# Notebook: a minibinder against a PqqD family protein

The target is a PqqD family protein from Bacteria; the stretch shown may be one domain of it.

Target sequence: MLSSKEAAPMYGSLSLSTRLQIPEGVVHRDLEGELVLLNLDTGIYFGLDPVGTRIWHLLETGRTLSQVVSMLLEEYDVTEAQGRQDLERFIGQMLEKGLIAIANETVS

Starting binder sequence: MEEYLYAFLRDFVNNEAGREFLDDLAEALRKIRRNGGASRESVRRAFSEIAERYREKYKDNPAFERSTDFDYISAREVFRRRRR

Co-folded model of the target and the binder:
Amino acid sequence: MLSSKEAAPMYGSLSLSTRLQIPEGVVHRDLEGELVLLNLDTGIYFGLDPVGTRIWHLLETGRTLSQVVSMLLEEYDVTEAQGRQDLERFIGQMLEKGLIAIANETVS
Amino acid sequence: MEEYLYAFLRDFVNNEAGREFLDDLAEALRKIRRNGGASRESVRRAFSEIAERYREKYKDNPAFERSTDFDYISAREVFRRRRR
Repeated sequence: MLSSKEAAPMYGSLSLSTRLQIPEGVVHRDLEGELVLLNLDTGIYFGLDPVGTRIWHLLETGRTLSQVVSMLLEEYDVTEAQGRQDLERFIGQMLEKGLIAIANETVS
Repeated sequence: MEEYLYAFLRDFVNNEAGREFLDDLAEALRKIRRNGGASRESVRRAFSEIAERYREKYKDNPAFERSTDFDYISAREVFRRRRR
């Protein structure tokens, strides 16, 4: 059994050290726990479900992928495998829509 | 071209009409979720209806004359409830 309380394993194309951040071109509006996003570059408005909204807020504070997984496993009754799979799918969609971006503290 | 859209929308969301619009979209999400769960289709339909009302309410505002696109993103339901 893999430990769910330590660093999360690497997801597909993303590493555990990957930081995700909110691009400056994404505007959000949180009204009583409901979240709407606008991508200023495309003009597309997005709604998120409650779990997606929680993940967004975790990413807004600059957490790494590993930190997000750890917090979700503490907050929800899910297995590590299920939580990682759903997080990976959600992150993939958000990256595709330009609503989050990979942040790297190392400039190359 | 896309540069003018970016600046235009940025200015829009910082004014009262834009904030009001975003608030109404968020409220629509809450209502849909309370009434039986959200789907891409139901959210897009509700958002489009709100956009149409705003087009009429603010007909001198170009932000509401444009065709808008809406989407809904779900993290899926394996994240059911928090532990007690």

Every structure here is a model's prediction, and every verdict on binding is computed from how that model rates the interface, not measured at the bench.

## 1. M1L and R19K

This variant pairs two swaps, M1L at the binder's first residue and R19K in helix 2. The calculation strongly disfavors it, so the starting design remains the running best. Before the change, M1 has no steady contact with the target, and R19 only grazes the target's R29. Afterward the model no longer places the binder with confidence, so no new contacts can be read. Both swaps are conservative, and the old contacts do not explain so large a drop.

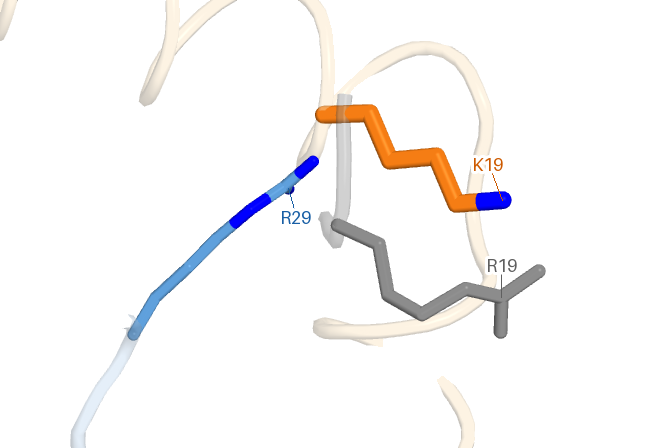
Close-up of R19K near the target's R29, with the old side chain in gray, the new one in orange and the target's residues in blue. In every panel, a dashed line is a polar contact in that particular model; the discussion ignores those that don't recur across predictions.

## 2. Y6L and R80F

Y6L in helix 1 is combined with R80F in the loop near the binder's C-terminus. The variant is predicted to bind far more weakly and is dropped. In the running best, Y6 rests against the target's G25, L40 and D41, while R80 makes only light contact with Y76, D77 and V78. The variant has no reliable pose. One possible factor is that leucine lacks tyrosine's aromatic ring and hydroxyl, but R80F changes at the same time, so the cause stays open.

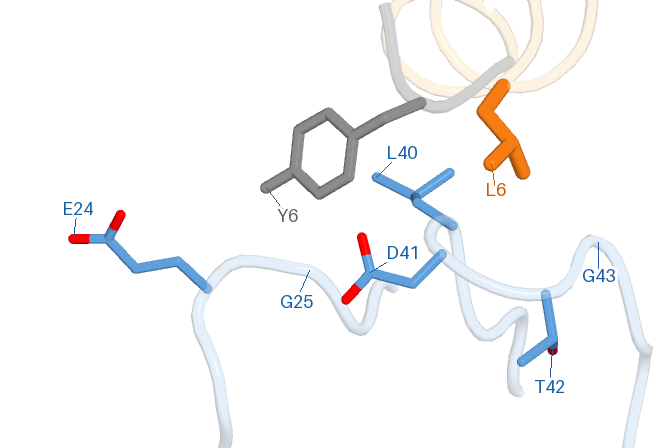
Close-up of Y6L, with the target's E24, G25, L40, D41, T42 and G43.

## 3. E27P, R82I and R83W

Three swaps go in together: E27P inside helix 2, and R82I and R83W in the C-terminal tail. The modelled interaction gets much weaker, and the running best is unchanged. E27 lightly touches the target's L31, R82 lies against E75, and R83 brushes L73, E74, E75 and Y76. None of these contacts can be traced in the variant, whose placement is uncertain. Proline fits poorly inside a helix, so E27P may disturb helix 2 itself, though the tail swaps could also contribute.

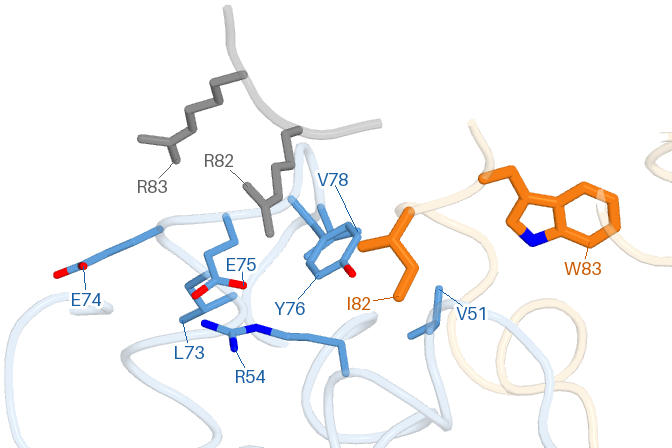
Close-up of R83W and R82I, the variant laid onto the earlier design's pose, with the target's V51, R54, L73, E74, E75, Y76 and V78.

## 4. I73E and A75I

Here I73E falls in the binder's strand and A75I in the loop just after it. The pair is expected to reduce affinity greatly, and neither swap is kept. I73 packs against the target's F46, L48, F90, Q93 and M94, and its backbone pairs with G47 and D49. A75 packs on V51 and F90 and has a backbone hydrogen bond to D49. The variant yields no dependable pose. A likely contributor is the charge that glutamate brings to a largely nonpolar site; the effect of A75I cannot be separated out.

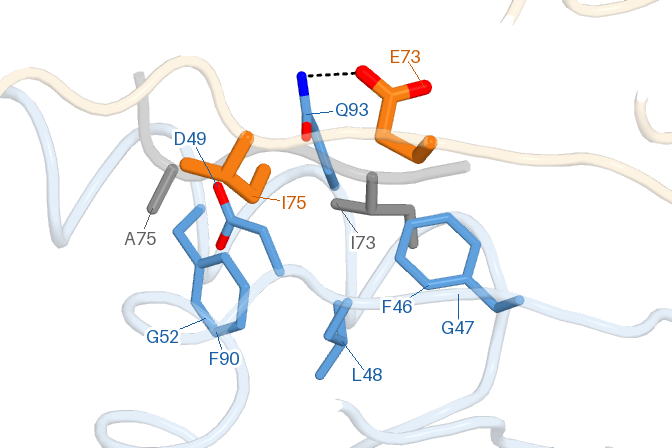
Close-up of I73E and A75I, with the target's F46, G47, L48, D49, G52, F90 and Q93.

## 5. D23R and R83V

D23R reverses a charge in helix 2, and R83V shortens a side chain in the tail. The calculation disfavors this variant by a wide margin, leaving the running best in place. D23 forms a salt bridge with the target's R29 and packs on L31; R23 has no steady contact. V83 does settle on the target's Y76, and binder residues F47 and F70 gain contacts with Y45 and F46 respectively. Yet Y6 loses D41, L25 loses Y45 and L29 loses G47. Placing arginine opposite arginine probably causes repulsion.

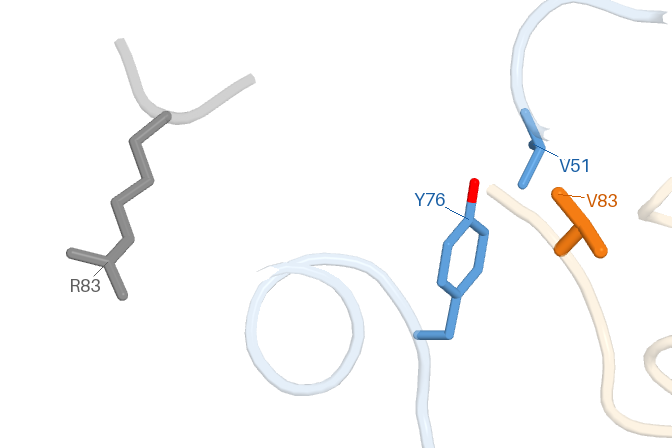
Close-up of R83V, the old binder laid onto the new pose, with the target's V51 and Y76.

## 6. F12L, Y72K and V78E

The swaps are F12L in helix 1, Y72K in the strand and V78E in the loop beyond it. Together they are predicted to diminish binding severely, and the running best does not change. F12 skims the target's Y45, Y72 packs across G47, L48 and D49, and V78 sits against D86. The variant's pose is too uncertain to show what replaces these contacts. V78E would bring a negative charge toward the negatively charged D86, a plausible penalty, but the three effects remain tangled.

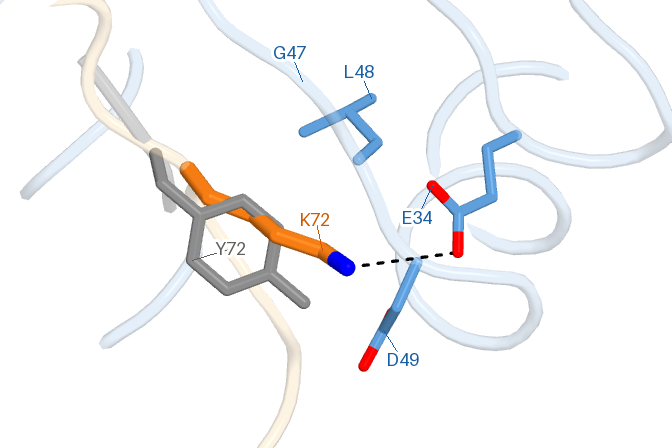
Close-up of Y72K, with the target's E34, G47, L48 and D49.

## 7. F70K, F79Q and R82K

This variant carries F70K in the strand, F79Q in the following loop and R82K in the tail. It is predicted to bind much more weakly, so all three swaps are set aside. F70 packs on the target's Y45. F79 reaches V51, L72, Y76, V78, G83 and D86, and R82 lies on E75. With the swaps, the model finds no trustworthy arrangement. Two aromatic side chains give way to polar ones, which plausibly costs nonpolar packing, although no single swap is isolated.

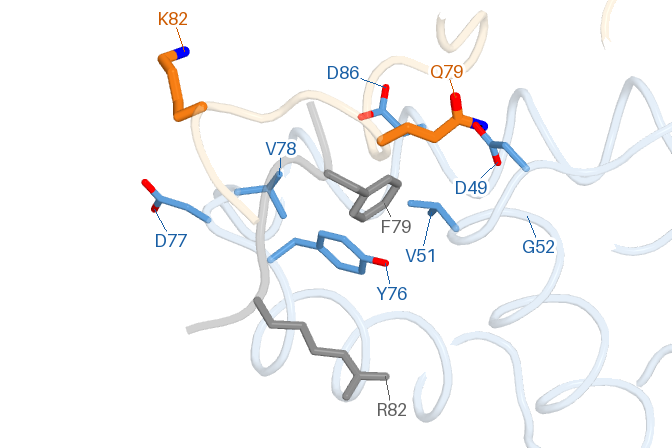
Close-up of F79Q and R82K, with the target's D49, V51, G52, Y76, D77, V78 and D86.

## 8. M1L and D71E

M1L returns, now beside D71E in the binder's strand. The calculation comes down heavily against the pair, and the running best holds. M1 has no steady contact to lose. D71 packs on the target's F46, forms a salt bridge with K97, and pairs through its backbone with Y45 and G47. In the variant the pose is not reliable enough to read. Glutamate keeps the negative charge but is longer, so charge alone may not satisfy this site; M1L clouds that reading.

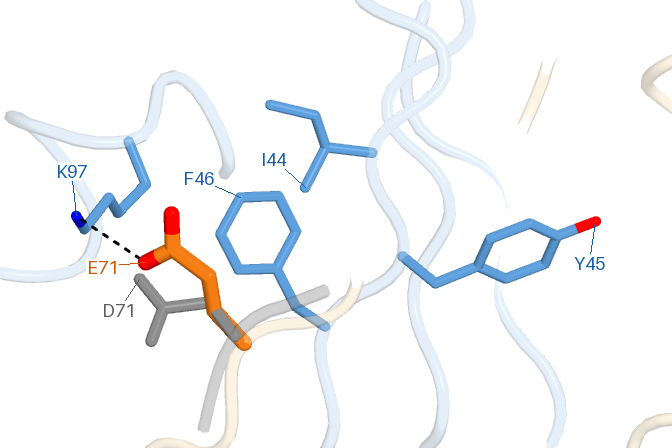
Close-up of D71E, with the target's I44, Y45, F46 and K97.

## 9. F47Y and E77R

F47Y lies in helix 3 and E77R in the loop after the strand. The modelled interaction gets weaker, and the running best is retained. F47 packs on the target's G47, whereas Y47 packs on Y45. Residue 77 has no steady contact before or after. Elsewhere, the binder's F70 gains F46 and G47, and the binder's V78 gains the target's V78, while D69 loses its packing on I44. With gains outnumbering losses, the contacts do not account for the result.

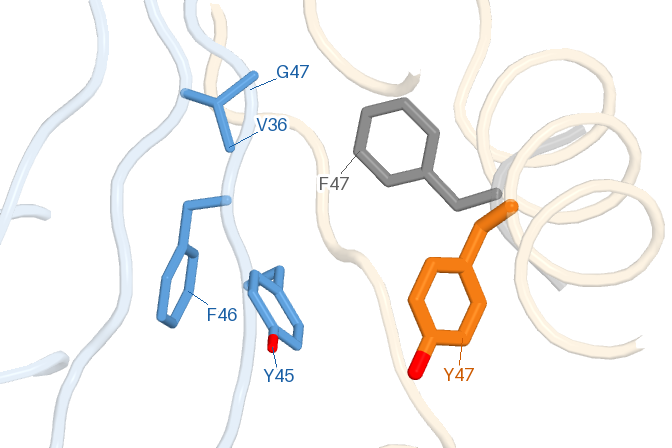
Close-up of F47Y, with the target's V36, Y45, F46 and G47.

## 10. R19I, D23E and R76Q

R19I and D23E alter helix 2, while R76Q alters the loop after the strand. This variant is expected to lose a great deal of affinity and is not carried forward. I19 packs on the target's R29, which R19 only grazes, and Q76 gains packing on D49 and V51 plus a backbone hydrogen bond to D49. R30 also gains a side-chain hydrogen bond to the backbone of L31, and F47 and F70 pick up Y45 and F46. Against this, E23 loses D23's salt bridge with R29 and merely touches L31, while Y6, L25 and L29 lose D41, Y45 and G47. The extra length of glutamate may suit this spot poorly.

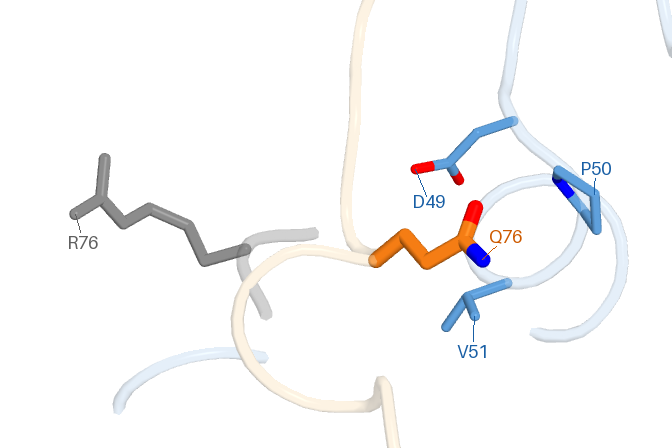
Close-up of R76Q, the old binder laid onto the new pose, with the target's D49, P50 and V51.

## 11. A26T, D69L and R76S

The changes are A26T in helix 2, D69L just before the strand and R76S just after it. The calculation strongly disfavors them as a set, and the running best stands. A26 packs on the target's L31. D69 packs on I44 and pairs with Y45 through its backbone, while R76 barely reaches D49. No confident placement emerges for the variant. The old contacts do not show which swap matters most.

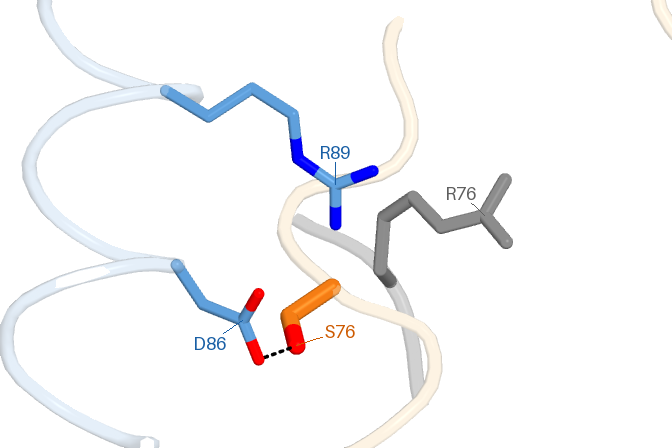
Close-up of R76S, with the target's D86 and R89.

## 12. R19Q and F70L

R19Q in helix 2 joins F70L in the strand. Predicted binding falls sharply, and the running best is still the starting design. Q19 forms a hydrogen bond with the target's R29, and L70 packs on both Y45 and F46, where F70 has only Y45. F47 moves from G47 to Y45, I73 gains K97 and R82 gains E74. However, L29 loses G47 and D69 loses I44. Leucine lacks the aromatic ring that phenylalanine offers to Y45, which may matter, but the contact list alone does not explain so large a drop.

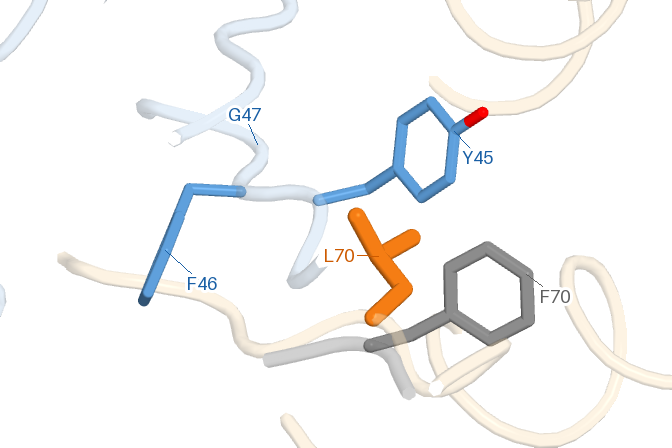
Close-up of F70L, with the target's Y45, F46 and G47.

## 13. R19K, L22M and D69E

R19K reappears, this time with L22M, also in helix 2, and D69E before the strand. The variant is predicted to bind more tightly and becomes the running best, with all three swaps carried forward. K19 packs on the target's R29, where R19 only grazes it. M22 keeps L22's contacts with R29 and Y45 and adds V36. E69 preserves both the packing on I44 and the backbone pairing with Y45. Methionine's flexible, nonpolar side chain plausibly suits V36, though the gain belongs to the set.

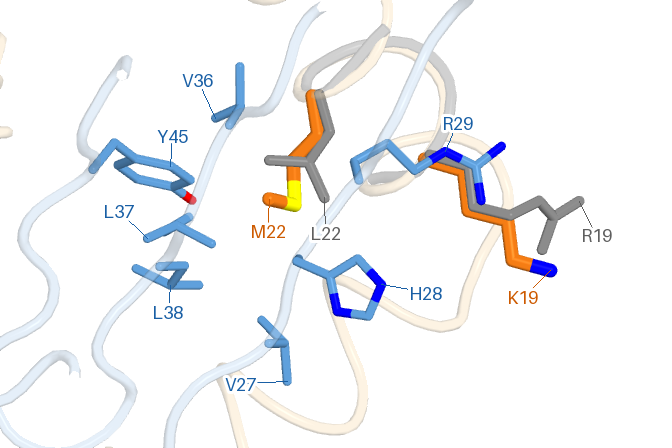
Close-up of L22M and R19K, with the target's V27, H28, R29, V36, L37, L38 and Y45.

## 14. F70A, Y72W and F79L

Two strand swaps, F70A and Y72W, are joined by F79L in the loop beyond. The calculation disfavors the variant, and none of them is adopted. A70 only skims the target's I44 and Y45, where F70 packs on Y45. W72 keeps Y72's contacts with G47, L48 and D49. L79 retains D86 but loses V51, L72, Y76, V78, G83 and L87, and F47 gains Y45. The smaller side chains at 70 and 79 probably bury less surface; their separate costs are unknown.

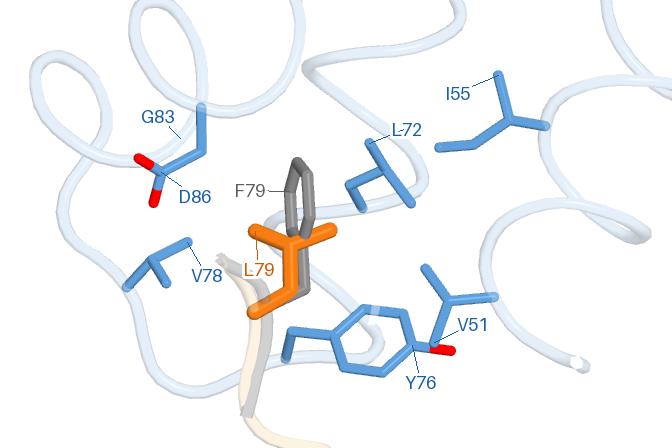
Close-up of F79L, with the target's V51, I55, L72, Y76, V78, G83 and D86.

## 15. K19Y, T68W and D71Y

This variant adds three aromatics: K19Y in helix 2, T68W before the strand and D71Y within it. It is predicted to bind more weakly, so the running best keeps K19, T68 and D71. Y19 still packs on the target's R29, and W68 still packs on Y45. Y71 retains F46 and the backbone pairing with Y45 and G47, and gains I44, but the salt bridge with K97 disappears. L9 also gains L40. Losing that charge pair is a reasonable suspect, not a proven cause.

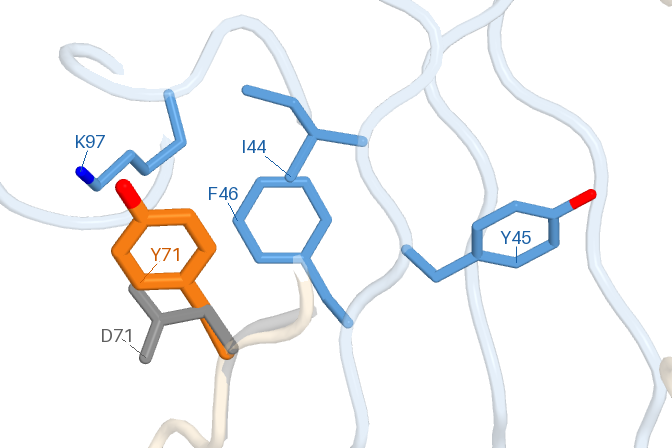
Close-up of D71Y, with the target's I44, Y45, F46 and K97.

## 16. E69V, S74N and V78S

E69V precedes the strand, while S74N and V78S lie in the loop after it. Predicted affinity is essentially unchanged, and the running best is kept as it was. V69 maintains the packing on the target's I44 and the backbone pairing with Y45. N74 still packs on D49 but loses S74's hydrogen bond to it, and S78 only grazes D86, where V78 packs. Since position 69 keeps its contacts without a charge, its acidic group may contribute little.

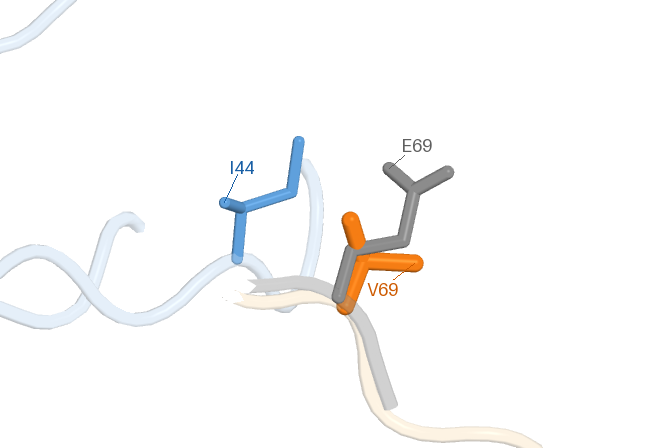
Close-up of E69V, with the target's I44.

## 17. R33Q and A75V

R33Q near the end of helix 2 is paired with A75V in the loop after the strand. Together they are predicted to boost binding, and both enter the running best. Q33 gives up R33's salt bridge with the target's E34, keeps P50 and gains a side-chain hydrogen bond to the backbone of L48. V75 keeps V51, F90 and the backbone hydrogen bond to D49, adding packing on D49 and D86 and a backbone hydrogen bond to R89. R76 trades its backbone hydrogen bond with D49 for packing and a salt bridge with D86. V78 loses D86, and F79 loses L72. Valine's larger nonpolar side chain probably helps at 75, but R33Q shares the credit.

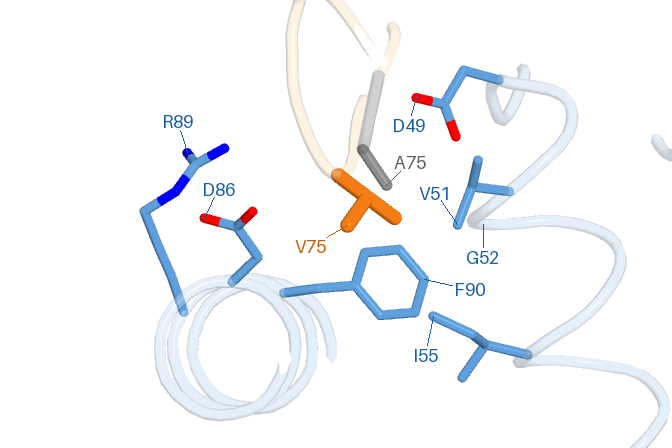
Close-up of A75V, with the target's D49, V51, G52, I55, D86, R89 and F90.

## 18. L9E, D23L and I73L

The swaps are L9E in helix 1, D23L in helix 2 and I73L in the strand. The modelled interaction becomes far weaker, and the running best keeps L9, D23 and I73. E9 barely touches the target's L40, losing L9's light contacts with L38, G43 and Y45. L23 merely brushes R29 and L31, without D23's salt bridge to R29. L73 holds F46, L48 and the backbone pairing with G47 and D49, but loses F90 and Q93. Y6, V13 and F79 also lose G25, V27 and V78. Removing the charge opposite R29 is one likely cost among several.

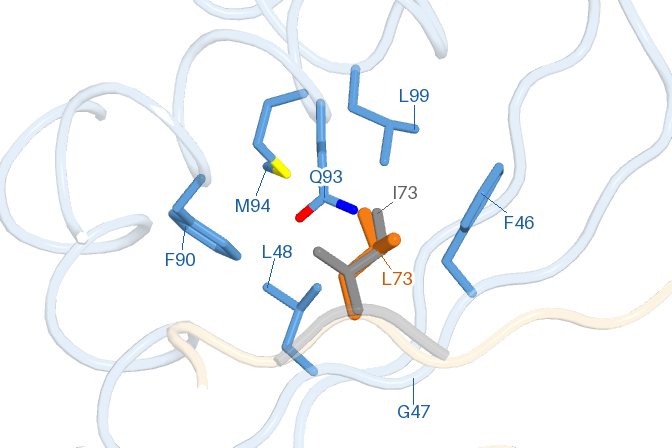
Close-up of I73L, with the target's F46, G47, L48, F90, Q93, M94 and L99.

## The final design

The best design overall is the running best from variant 17. It carries R19K, L22M, D69E, R33Q and A75V, and is predicted to bind better than the start.

Final binder sequence: MEEYLYAFLRDFVNNEAGKEFMDDLAEALRKIQRNGGASRESVRRAFSEIAERYREKYKDNPAFERSTEFDYISVREVFRRRRR

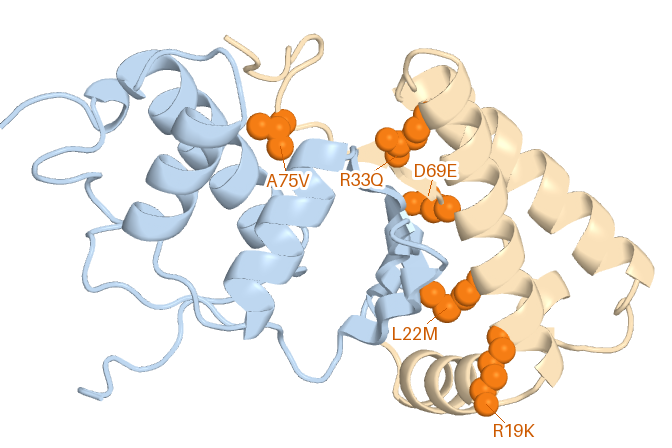
The whole final complex, with the target in pale blue, the binder in pale orange and the side chains that differ from the start as orange spheres.

## What this target wants from a binder

The predictions favor a binder strand, residues 70 to 73, paired along the target's Y45, G47 and D49. Within it, F70 and I73 appear to want nonpolar side chains, aromatic at 70 and isoleucine at 73, beside Y45 and the F46, L48 and F90 patch. D71 is best left as aspartate facing K97: both glutamate and tyrosine appear only in disfavored variants. Y72 is less clear, since tryptophan keeps its contacts but comes with other swaps.

In helix 2, aspartate at 23 is the favored partner for R29; arginine, glutamate and leucine all lose the salt bridge in variants that fare much worse. Methionine at 22 and lysine at 19 belong to a favored set, though lysine at 19 also appears in a failed pair. Glutamine at 33 suggests that a positive charge beside E34 is not essential.

After the strand, valine at 75 suits the area around V51 and F90, while the larger isoleucine is untested apart from I73E. Phenylalanine at 79 remains preferable to glutamine or leucine, again with other swaps present. Position 69 tolerates aspartate, glutamate or valine while keeping its contacts.

The predictions advise against placing charge in the nonpolar patch, positive charge opposite R29, or proline inside helix 2. Each warning rests on combined swaps, so it is a lead to test singly, not a rule.